Editing an antibody Fv against a DUF6894 protein

Target, a DUF6894 domain-containing protein from Pseudomonadota: MPRYFFHTQIGEDVISDPTGIELRDPDAAWEAARETIRAALRHPQDQARLMTACLVVADADGEVVLEFPFSEAVALPADGTPTRH

Starting antibody Fv: VH: DVQLQESGPSLVKPSQTLSLTCSVTGDSIDSSRQSWIRKFPGNRLEYMGYVRSGGATYYNPSLKSRISITRDTSKNQYYLDLNSVTTEDTATYYCANYFVIYWGQGTLVTVSA VL: DIVLTQSPATLSVTPGNSVSLSCRASQSPFRMLHWYQQKSHESPRLLIKYSDVLASGIPSRFRGRGRGTRFRLSINSVETEDFGMYFCQQLVGRNYTFGGGTKLEIK

Computed backbone of the complex, before any changes:
């Protein structure tokens, strides 16, 4: 299974993911990115700072495959978005 | 709530630099990606590149070293410079932000001798 | 770069009928795919974000679907204000490419 790395970019700073996660397909990677953002925002003291952050998802070759703004991922409606269980 | 407005010349001569300004209201340009897109005659859209928080840029390889995107956070503006234009650069130029969610009104730039 | 191929290039429809527009990606853009409407002399208007999320203020007759490499925009009961150009855009990597567009015109 492909391995994806979930880095957090806040301005010029990057919080790197040194381990990554093996995920079956791009759909699973999208859901993992969304959940990573939601998990990070569960800590209220971080919310103001993280709302300007972007999740940078890279593959094993280091290529950026998607960049997901925290503010957009949090704003997506749970009821209106098809998800796998 | 977020509004973007392009400004700059509508006519540019070949070999000159096309320079445009995007003025943003309703949000800080430091909170999202600030993009330039152009639409050619014939309805083809081309993503030109962005500048993001911290000042890092990305440029479409088709434009290579001809393009520069800069910003001034104190004015909440960002800019497009496109060097060495030809008639093939005639297009409507749009600024956009938040990963191309909010768009400006667009400005037609004609490159003609 | 991901190439987006939209079909058909032109679609003629009588108001009141329903249509479906196709966008095919050369490789999966995950669900980072937006749909826009552009009428003559206007800027693009966001209809659908992230494959299937209706944008704010957009009528529910618009519906996005798709995952993998195949995406569709449906318009149920086309209204006269719906005629114009429709574009898909992918936002994977850093080069956020567009499809070639579908022109929706009155039959």
């Amino acid at each position: 299974m492909p391995r994806y790395f979930f880095h957090t970019q806040i301005g010029e700073d990057v919080i790197s993911d040194p381990t990554g996660i093996e995920l079956r397909d791009p759909d699973a990677a999208w859901e993992a990115a969304r959940e990573t953002i939601r998990a990070a925002l569960r800590h209220p003291q971080d919310q103001a700072r993280l709302m300007t952050a972007c999740l940078v998802v890279a593959d094993a070759d280091g290529e950026v495959v998607l960049e997901f703004p925290f503010s957009e991922a949090v704003a997506l409606p749970a009821d209106g978005t098809p998800t796998r269980h | 709530d977020v509004q973007l407005q392009e400004s700059g010349p509508s006519l540019v001569k070949p070999s000159q630099t096309l320079s445009l300004t995007c003025s943003v209201t309703g949000d800080s340009i430091d909170s999202s990606r600030q993009s330039w897109i152009r639409k050619f005659p014939g309805n083809r859209l081309e993503y030109m590149g962005y500048v993001r928080s911290g000042g890092a840029t990305y440029y479409n390889p088709s434009l290579k070293s001809r393009i520069s995107i800069t910003r001034d956070t104190s004015k909440n503006q960002y800019y497009l410079d496109l060097n060495s234009v030809t008639t093939e650069d005639t297009a409507t130029y749009y600024c956009a932000n938040y990963f191309v969610i909010y768009w400006g009104q667009g400005t037609l730039v004609t490159v003609s001798a | 770069d991901i190439v987006l191929t939209q079909s058909p290039a032109t679609l003629s429809v009588t108001p009141g009928n329903s249509v479906s527009l196709s966008c095919r990606a050369s490789q999966s853009p995950f669900r980072m795919l937006h749909w826009y409407q552009q009428k003559s002399h206007e800027s693009p208007r966001l209809l659908i974000k992230y494959s299937d999320v209706l944008a704010s203020g957009i009528p529910s007759r618009f519906r996005g679907r798709g995952r993998g490499t195949r995406f569709r925009l449906s318009i149920n009961s086309v209204e006269t204000e719906d005629f114009g150009m429709y574009f898909c855009q992918q936002l994977v990597g850093r080069n956020y490419t567009f499809g070639g567009g579908t022109k929706l015109e009155i039959k």

Numbering runs sequentially along each chain. The target site mixes acidic residues (Asp27, Glu31, Glu67, Glu72) with nonpolar ones (Pro26, Trp30, Val65, Pro69). The heavy chain starts near target Gln9, Glu67 and Pro69, while the light chain covers the Trp30 helix and reaches Val65 and Glu72. All structures and binding effects here are computed, not measured. Each trial edits the baseline, the best design so far.

1. What does heavy-chain S53A with light-chain F30Y+V92L do? Result: Predicted binding is stronger, and this becomes the baseline. Heavy-chain Ala53 makes a backbone hydrogen bond to target Gln9 and rests against Gly11. As the pose shifts, light-chain Tyr30 lies along target Asp25, Pro26 and Asp27, leaving much of the nonpolar patch that phenylalanine covered. Light-chain Leu92 meets target Pro26, whereas valine met Val65. No edit can be credited alone.

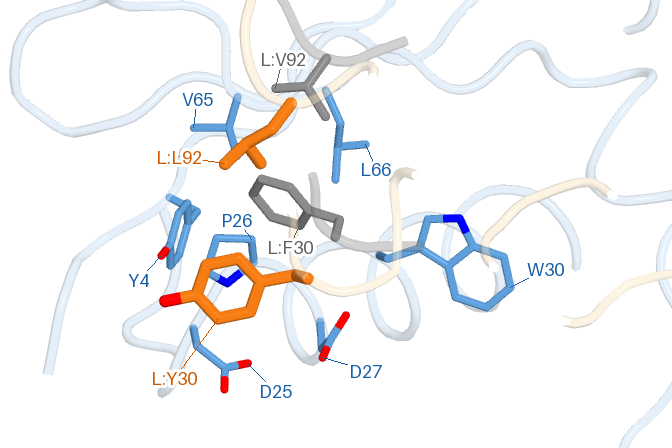
Light-chain F30Y+V92L, with old side chains gray, new ones orange, and target residues including Pro26, Trp30 and Val65 blue. Only one of the repeated predictions is pictured each time, with dashes for its possible hydrogen bonds; the text counts only contacts that most of the models share.

2. How does heavy-chain Y50R+R52H with light-chain L92W fare? Result: It underperforms badly in silico, so the baseline stays. Heavy-chain Tyr50 and Arg52 only graze the target in the baseline, while light-chain Leu92 sits against target Pro26. Tryptophan may be too bulky there, but the variant has no reliable pose to confirm this.

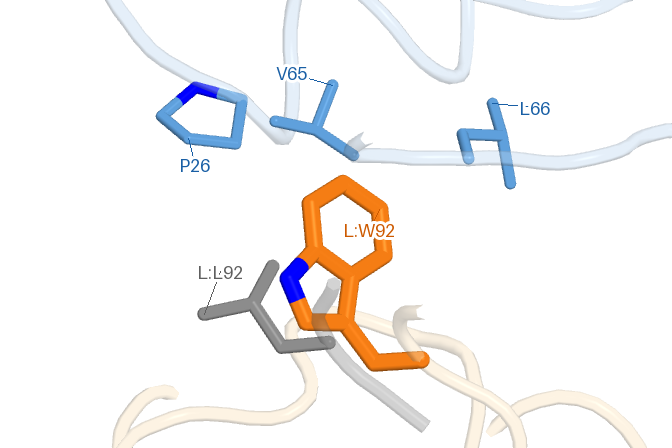
Light-chain L92W beside target Pro26, Val65 and Leu66.

3. What follows from heavy-chain R33T+G54T with light-chain R31L? Result: Predicted affinity falls sharply, and the edits are dropped. They remove the salt bridges from heavy-chain Arg33 to target Glu67 and from light-chain Arg31 to target Glu31, and add bulk near target Gly11. Lost charge pairing is a plausible cause, though the new contacts are uncertain.

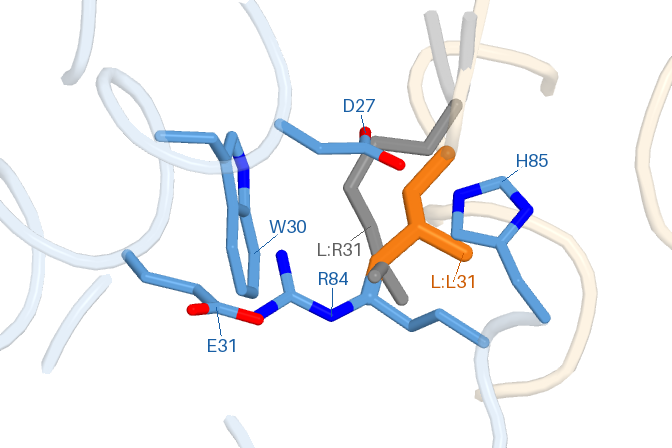
Light-chain R31L with target Asp27, Trp30 and Glu31.

4. What about heavy-chain A53E with light-chain Y50A+L91P? Result: The set is predicted to destabilize the complex greatly and is discarded. Light-chain Tyr50 loses the ring that lies against target Trp30, Glu72 and Leu76. Heavy-chain Glu53 brings negative charge toward an acidic target, and light-chain Pro91 may distort its loop. Without a dependable pose, these remain possibilities.

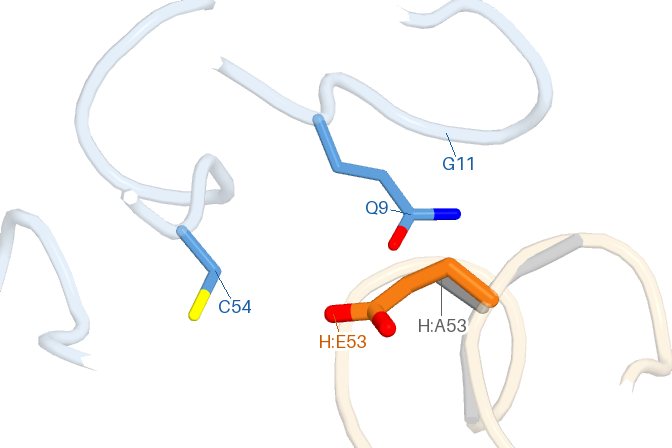
Heavy-chain A53E, overlaid on the baseline pose, near target Gln9, Gly11 and Cys54.

5. What does heavy-chain I101Y do? Result: Predicted affinity rises, and the edit joins the baseline. Isoleucine at this CDR-H3 position has no lasting target contact, whereas tyrosine lies against target Glu72 and hydrogen-bonds to it. Its longer reach and hydroxyl probably explain the gain. Nearby, heavy-chain Tyr98 gains contact with target Pro69.

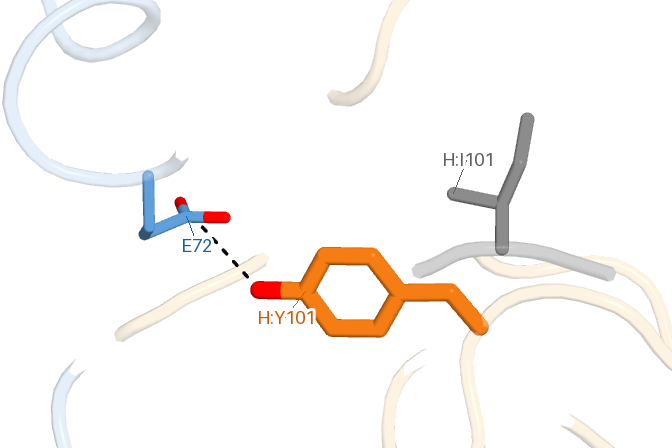
Heavy-chain I101Y beside target Glu72.

6. How does heavy-chain R33I with light-chain R31H+L92F compare? Result: Predicted binding is much weaker, so the baseline holds. In a shifted pose, heavy-chain Ile33 touches target Pro69 but lacks arginine's bonds to Gln9 and Glu67. Light-chain His31 hydrogen-bonds to target Asp27 but loses the salt bridges to Asp27 and Glu31. Added contact between light-chain Phe92 and target Val65 apparently cannot compensate.

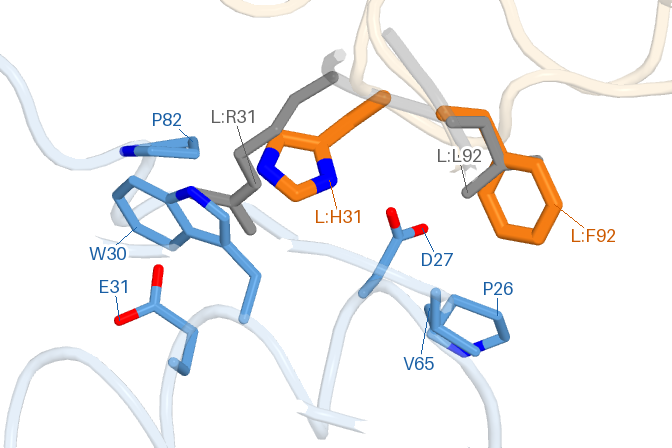
Light-chain R31H+L92F with target Pro26, Asp27, Glu31 and Val65.

7. What happens with heavy-chain R33I and light-chain K49R+Y50L? Result: The variant strongly underperforms in silico and is set aside. The pose shifts, and heavy-chain Ile33 again gives up the bridge to target Glu67. Light-chain Arg49, though still positive, brushes target Pro77 instead of pairing with Glu72. Light-chain Leu50 keeps target Trp30 but loses Glu72 and Leu76. Where a charge sits seems to matter as well as its sign.

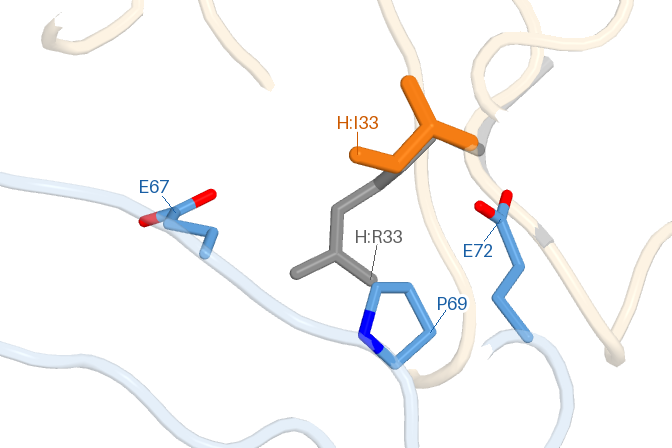
Heavy-chain R33I, with the baseline overlaid on the new pose, near target Glu67, Pro69 and Glu72.

8. What is the effect of light-chain R31Y? Result: Predicted affinity falls steeply, so arginine stays. In the baseline it bridges target Asp27 and Glu31 while lying against Trp30. Tyrosine cannot supply that charge, and the variant cannot be placed reliably. This lone edit shows that the position matters, probably through its pairing with the acidic helix.

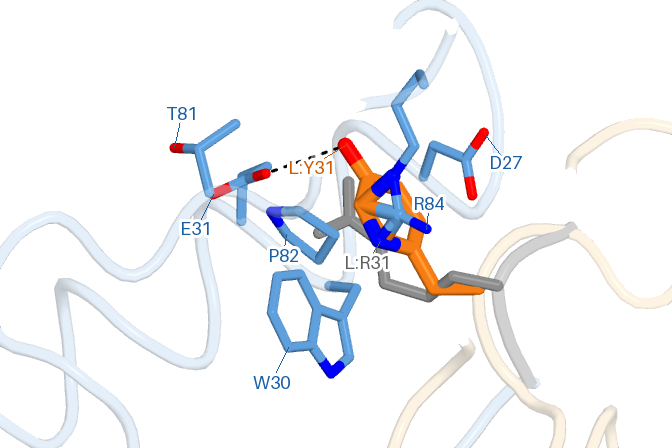
Light-chain R31Y near target Asp27, Trp30 and Glu31.

9. How does heavy-chain R33G+R52F with light-chain G93L fare? Result: Predicted binding is far weaker, and nothing is kept. Both heavy-chain arginines hydrogen-bond to target Gln9 in the baseline, and Arg33 also bridges target Glu67. Neither replacement offers that chemistry. Leucine may also disturb the backbone hydrogen bond between light-chain Gly93 and target Val65, although no trustworthy pose emerges.

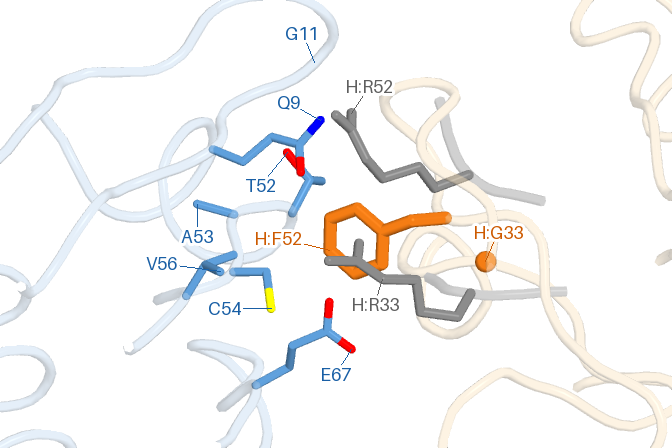
Heavy-chain R33G+R52F with target Gln9, Cys54 and Glu67.

10. What does heavy-chain R52N+F99R+Y101T do? Result: It is predicted to destabilize the complex substantially, leaving the baseline unchanged. Heavy-chain Asn52 preserves a hydrogen bond to target Gln9. Heavy-chain Arg99 gains a salt bridge to target Glu72 but gives up packing against Glu67 and Pro69. Heavy-chain Thr101 and Tyr98 lose their positions' hydrogen bonds to target Glu72. The new bridge seemingly cannot repay these losses.

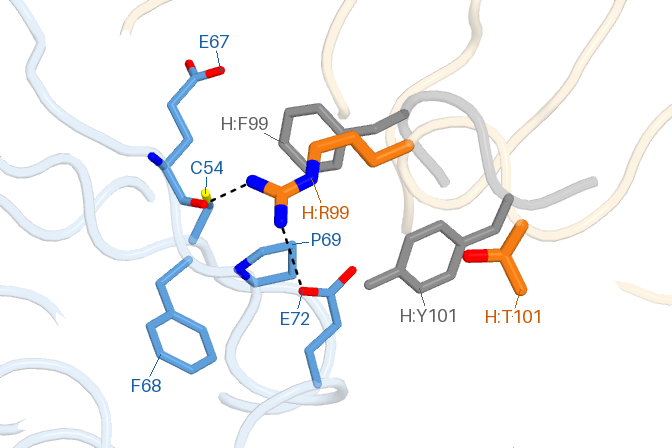
Heavy-chain F99R+Y101T beside target Glu67, Pro69 and Glu72.

11. What comes of heavy-chain S31F+R33Q with light-chain Y30R? Result: Predicted affinity falls a long way, and the edits are discarded. The antibody adopts a different pose. Heavy-chain Phe31 meets target Met51 and Ser71, and heavy-chain Gln33 bonds to target Ser71 and Glu72 rather than Glu67. Light-chain Arg30 leaves the target's Pro26 region for Asp59 and Asp61. These new contacts appear to be a poor exchange for the old arrangement.

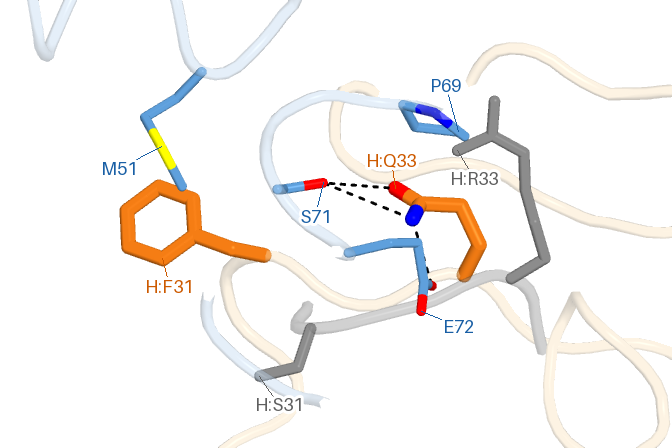
Heavy-chain S31F+R33Q, with the baseline overlaid on the new pose, near target Met51, Ser71 and Glu72.

12. What about light-chain Y30I+K49H+Y50P? Result: It underperforms by a wide margin in silico, and the baseline stands. The edits remove the ring lying along target Asp25 to Asp27, the lysine paired with target Glu72, and the ring against target Trp30 and Leu76. Any of these losses could matter, and the pose is too uncertain to show what replaces them.

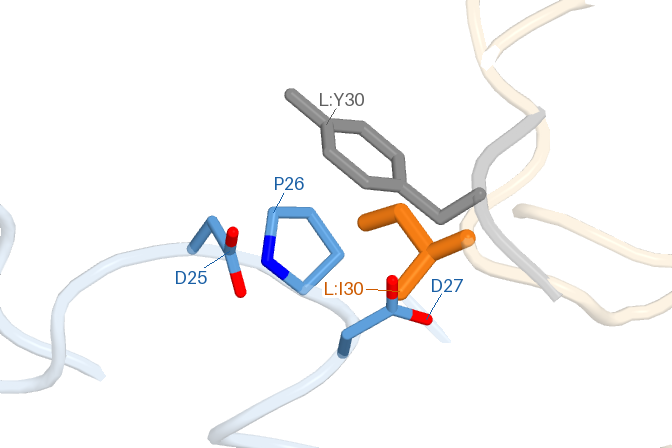
Light-chain Y30I, overlaid on the baseline pose, with target Asp25, Pro26 and Asp27.

13. How does heavy-chain Y50S+G54N+F99L compare? Result: It is predicted to stabilize the complex and becomes the baseline. Heavy-chain Ser50 gives up tyrosine's hydrogen bond to target Glu67, while heavy-chain Arg52 gains a salt bridge there, perhaps using the freed space. Heavy-chain Asn54 settles against target Glu12, and heavy-chain Leu99 keeps phenylalanine's contacts with target Glu67 and Pro69. The separate contributions are unknown.

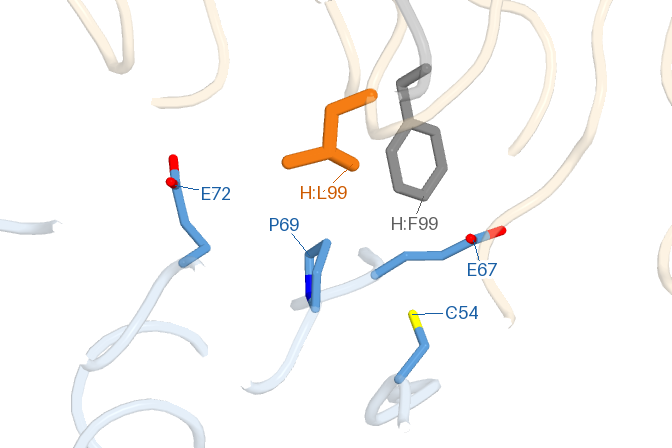
Heavy-chain F99L near target Cys54, Glu67 and Pro69.

14. What does light-chain Y96R do? Result: Predicted binding is weaker, so tyrosine stays. Both residues only skim target Glu67, so direct contacts do not explain the outcome. The cost may be indirect: heavy-chain Tyr98 loses hydrogen bonds to target Ser71 and Glu72, and heavy-chain Leu99 loses its packing against target Glu67.

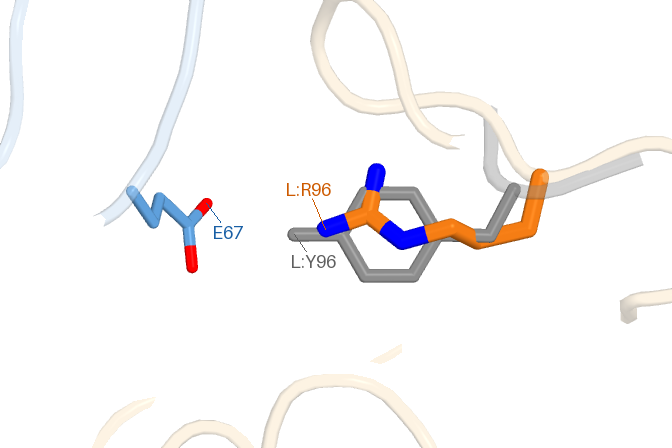
Light-chain Y96R beside target Glu67.

15. What follows from heavy-chain Y101M with light-chain Y50D+L92G? Result: Predicted affinity falls sharply, and the set is dropped. The pose shifts, and heavy-chain Met101 lacks tyrosine's bond to target Glu72. Light-chain Asp50 retains target Trp30 but loses Leu76 and Glu72, which may repel it. Light-chain Gly92 has no side chain to cover target Pro26 and Val65.

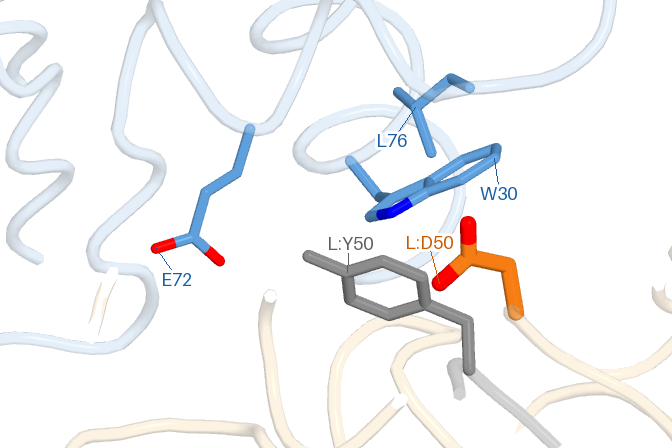
Light-chain Y50D with target Trp30, Glu72 and Leu76.

16. How does heavy-chain A53Y with light-chain Y30R+K49A fare? Result: It greatly underperforms in silico, so the baseline remains. Light-chain Ala49 cannot bridge target Glu72, and light-chain Arg30 replaces the ring beside target Pro26. Heavy-chain Tyr53 may crowd the spot where alanine meets target Glu12. These are inferences, since the variant's placement is unresolved.

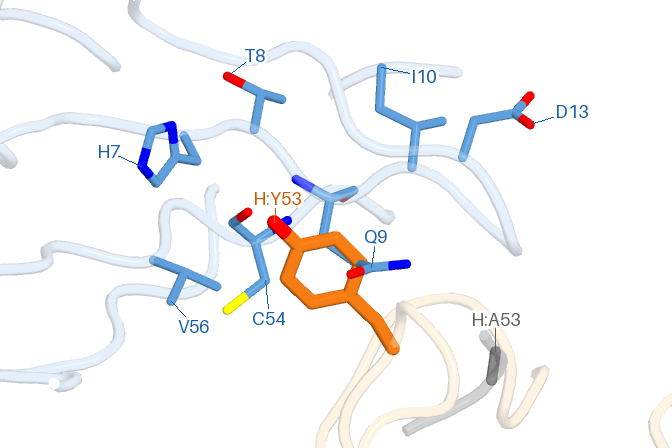
Heavy-chain A53Y, overlaid on the baseline pose, near target Gln9, Ile10 and Cys54.

17. What happens with light-chain R31Y+V53Y+L92V? Result: Predicted binding is much weaker, and the edits are not kept. In the baseline, light-chain Val53 touches target Pro77, and light-chain Leu92 touches target Pro26 and Val65. No reliable pose shows their replacements. R31Y, which removes the bridges to target Asp27 and Glu31, is damaging alone in trial 8 and could account for this outcome.

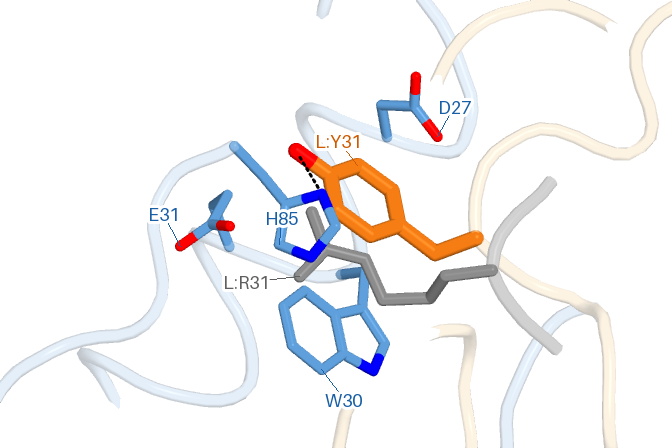
Light-chain R31Y beside target Asp27, Trp30 and Glu31.

18. What does heavy-chain S32H+A53H with light-chain Y96R do? Result: It is predicted to destabilize the complex severely, and the baseline holds. Heavy-chain His32 loses serine's faint contacts, and heavy-chain His53 meets target Gly11 instead of Glu12. Light-chain Arg96 still only grazes target Glu67. Hydrogen bonds from heavy-chain Thr73 to target Glu12 and from heavy-chain Tyr98 to target Ser71 disappear, which may contribute.

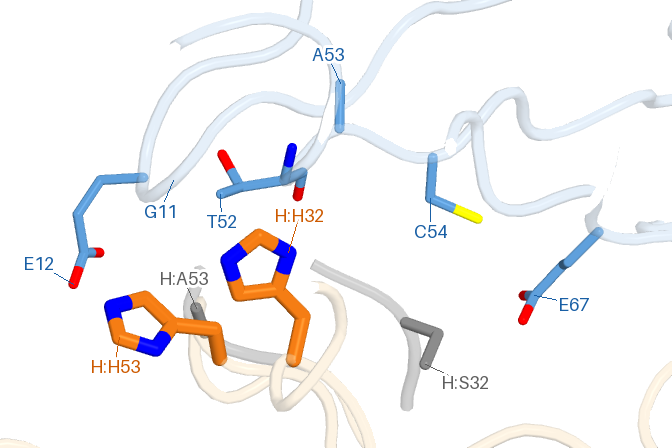
Heavy-chain S32H+A53H with target Gly11, Glu12, Cys54 and Glu67.

The best design comes from trial 13 and carries heavy-chain Y50S+S53A+G54N+F99L+I101Y and light-chain F30Y+V92L. It far outperforms the start in silico, and its interface is modelled with confidence.

Final sequence: VH: DVQLQESGPSLVKPSQTLSLTCSVTGDSIDSSRQSWIRKFPGNRLEYMGSVRANGATYYNPSLKSRISITRDTSKNQYYLDLNSVTTEDTATYYCANYLVYYWGQGTLVTVSA VL: DIVLTQSPATLSVTPGNSVSLSCRASQSPYRMLHWYQQKSHESPRLLIKYSDVLASGIPSRFRGRGRGTRFRLSINSVETEDFGMYFCQQLLGRNYTFGGGTKLEIK

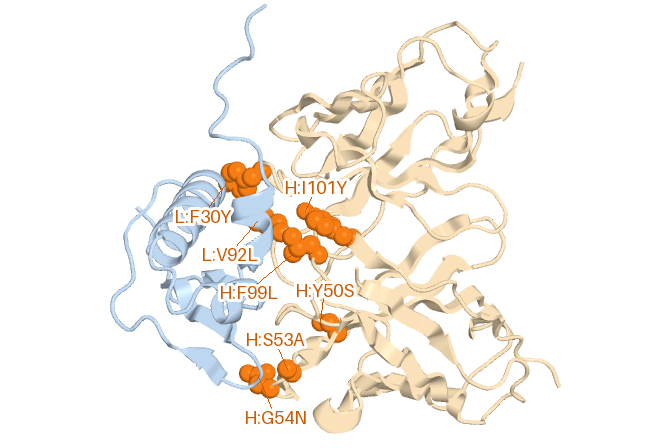
The final complex, with the target pale blue, the antibody pale orange, and side chains that differ from the start as orange spheres.

Against this target, the predictions favor well-placed positive charges: light-chain Arg31 at target Asp27 and Glu31, heavy-chain Arg33 and Arg52 at target Glu67, and light-chain Lys49 at target Glu72. They also favor a tyrosine at heavy-chain position 101, where it can hydrogen-bond to target Glu72. Of these, only light-chain Arg31 and heavy-chain Tyr101 are tested alone.

Around the charges, the favored designs place rings and nonpolar side chains: light-chain Tyr50 on target Trp30 and Leu76, light-chain Tyr30 and Leu92 around target Pro26, and heavy-chain Tyr98 with Leu99 or Phe99 on target Pro69. They keep heavy-chain position 53 small and retain light-chain Gly93, whose backbone bonds to that of target Val65.

The predictions argue against trading the salt bridges for neutral side chains, stripping the light-chain tyrosines at positions 30 and 50, or adding arginine simply because the target is acidic. New charge seems useful only where it reaches a partner and leaves the neighboring contacts intact.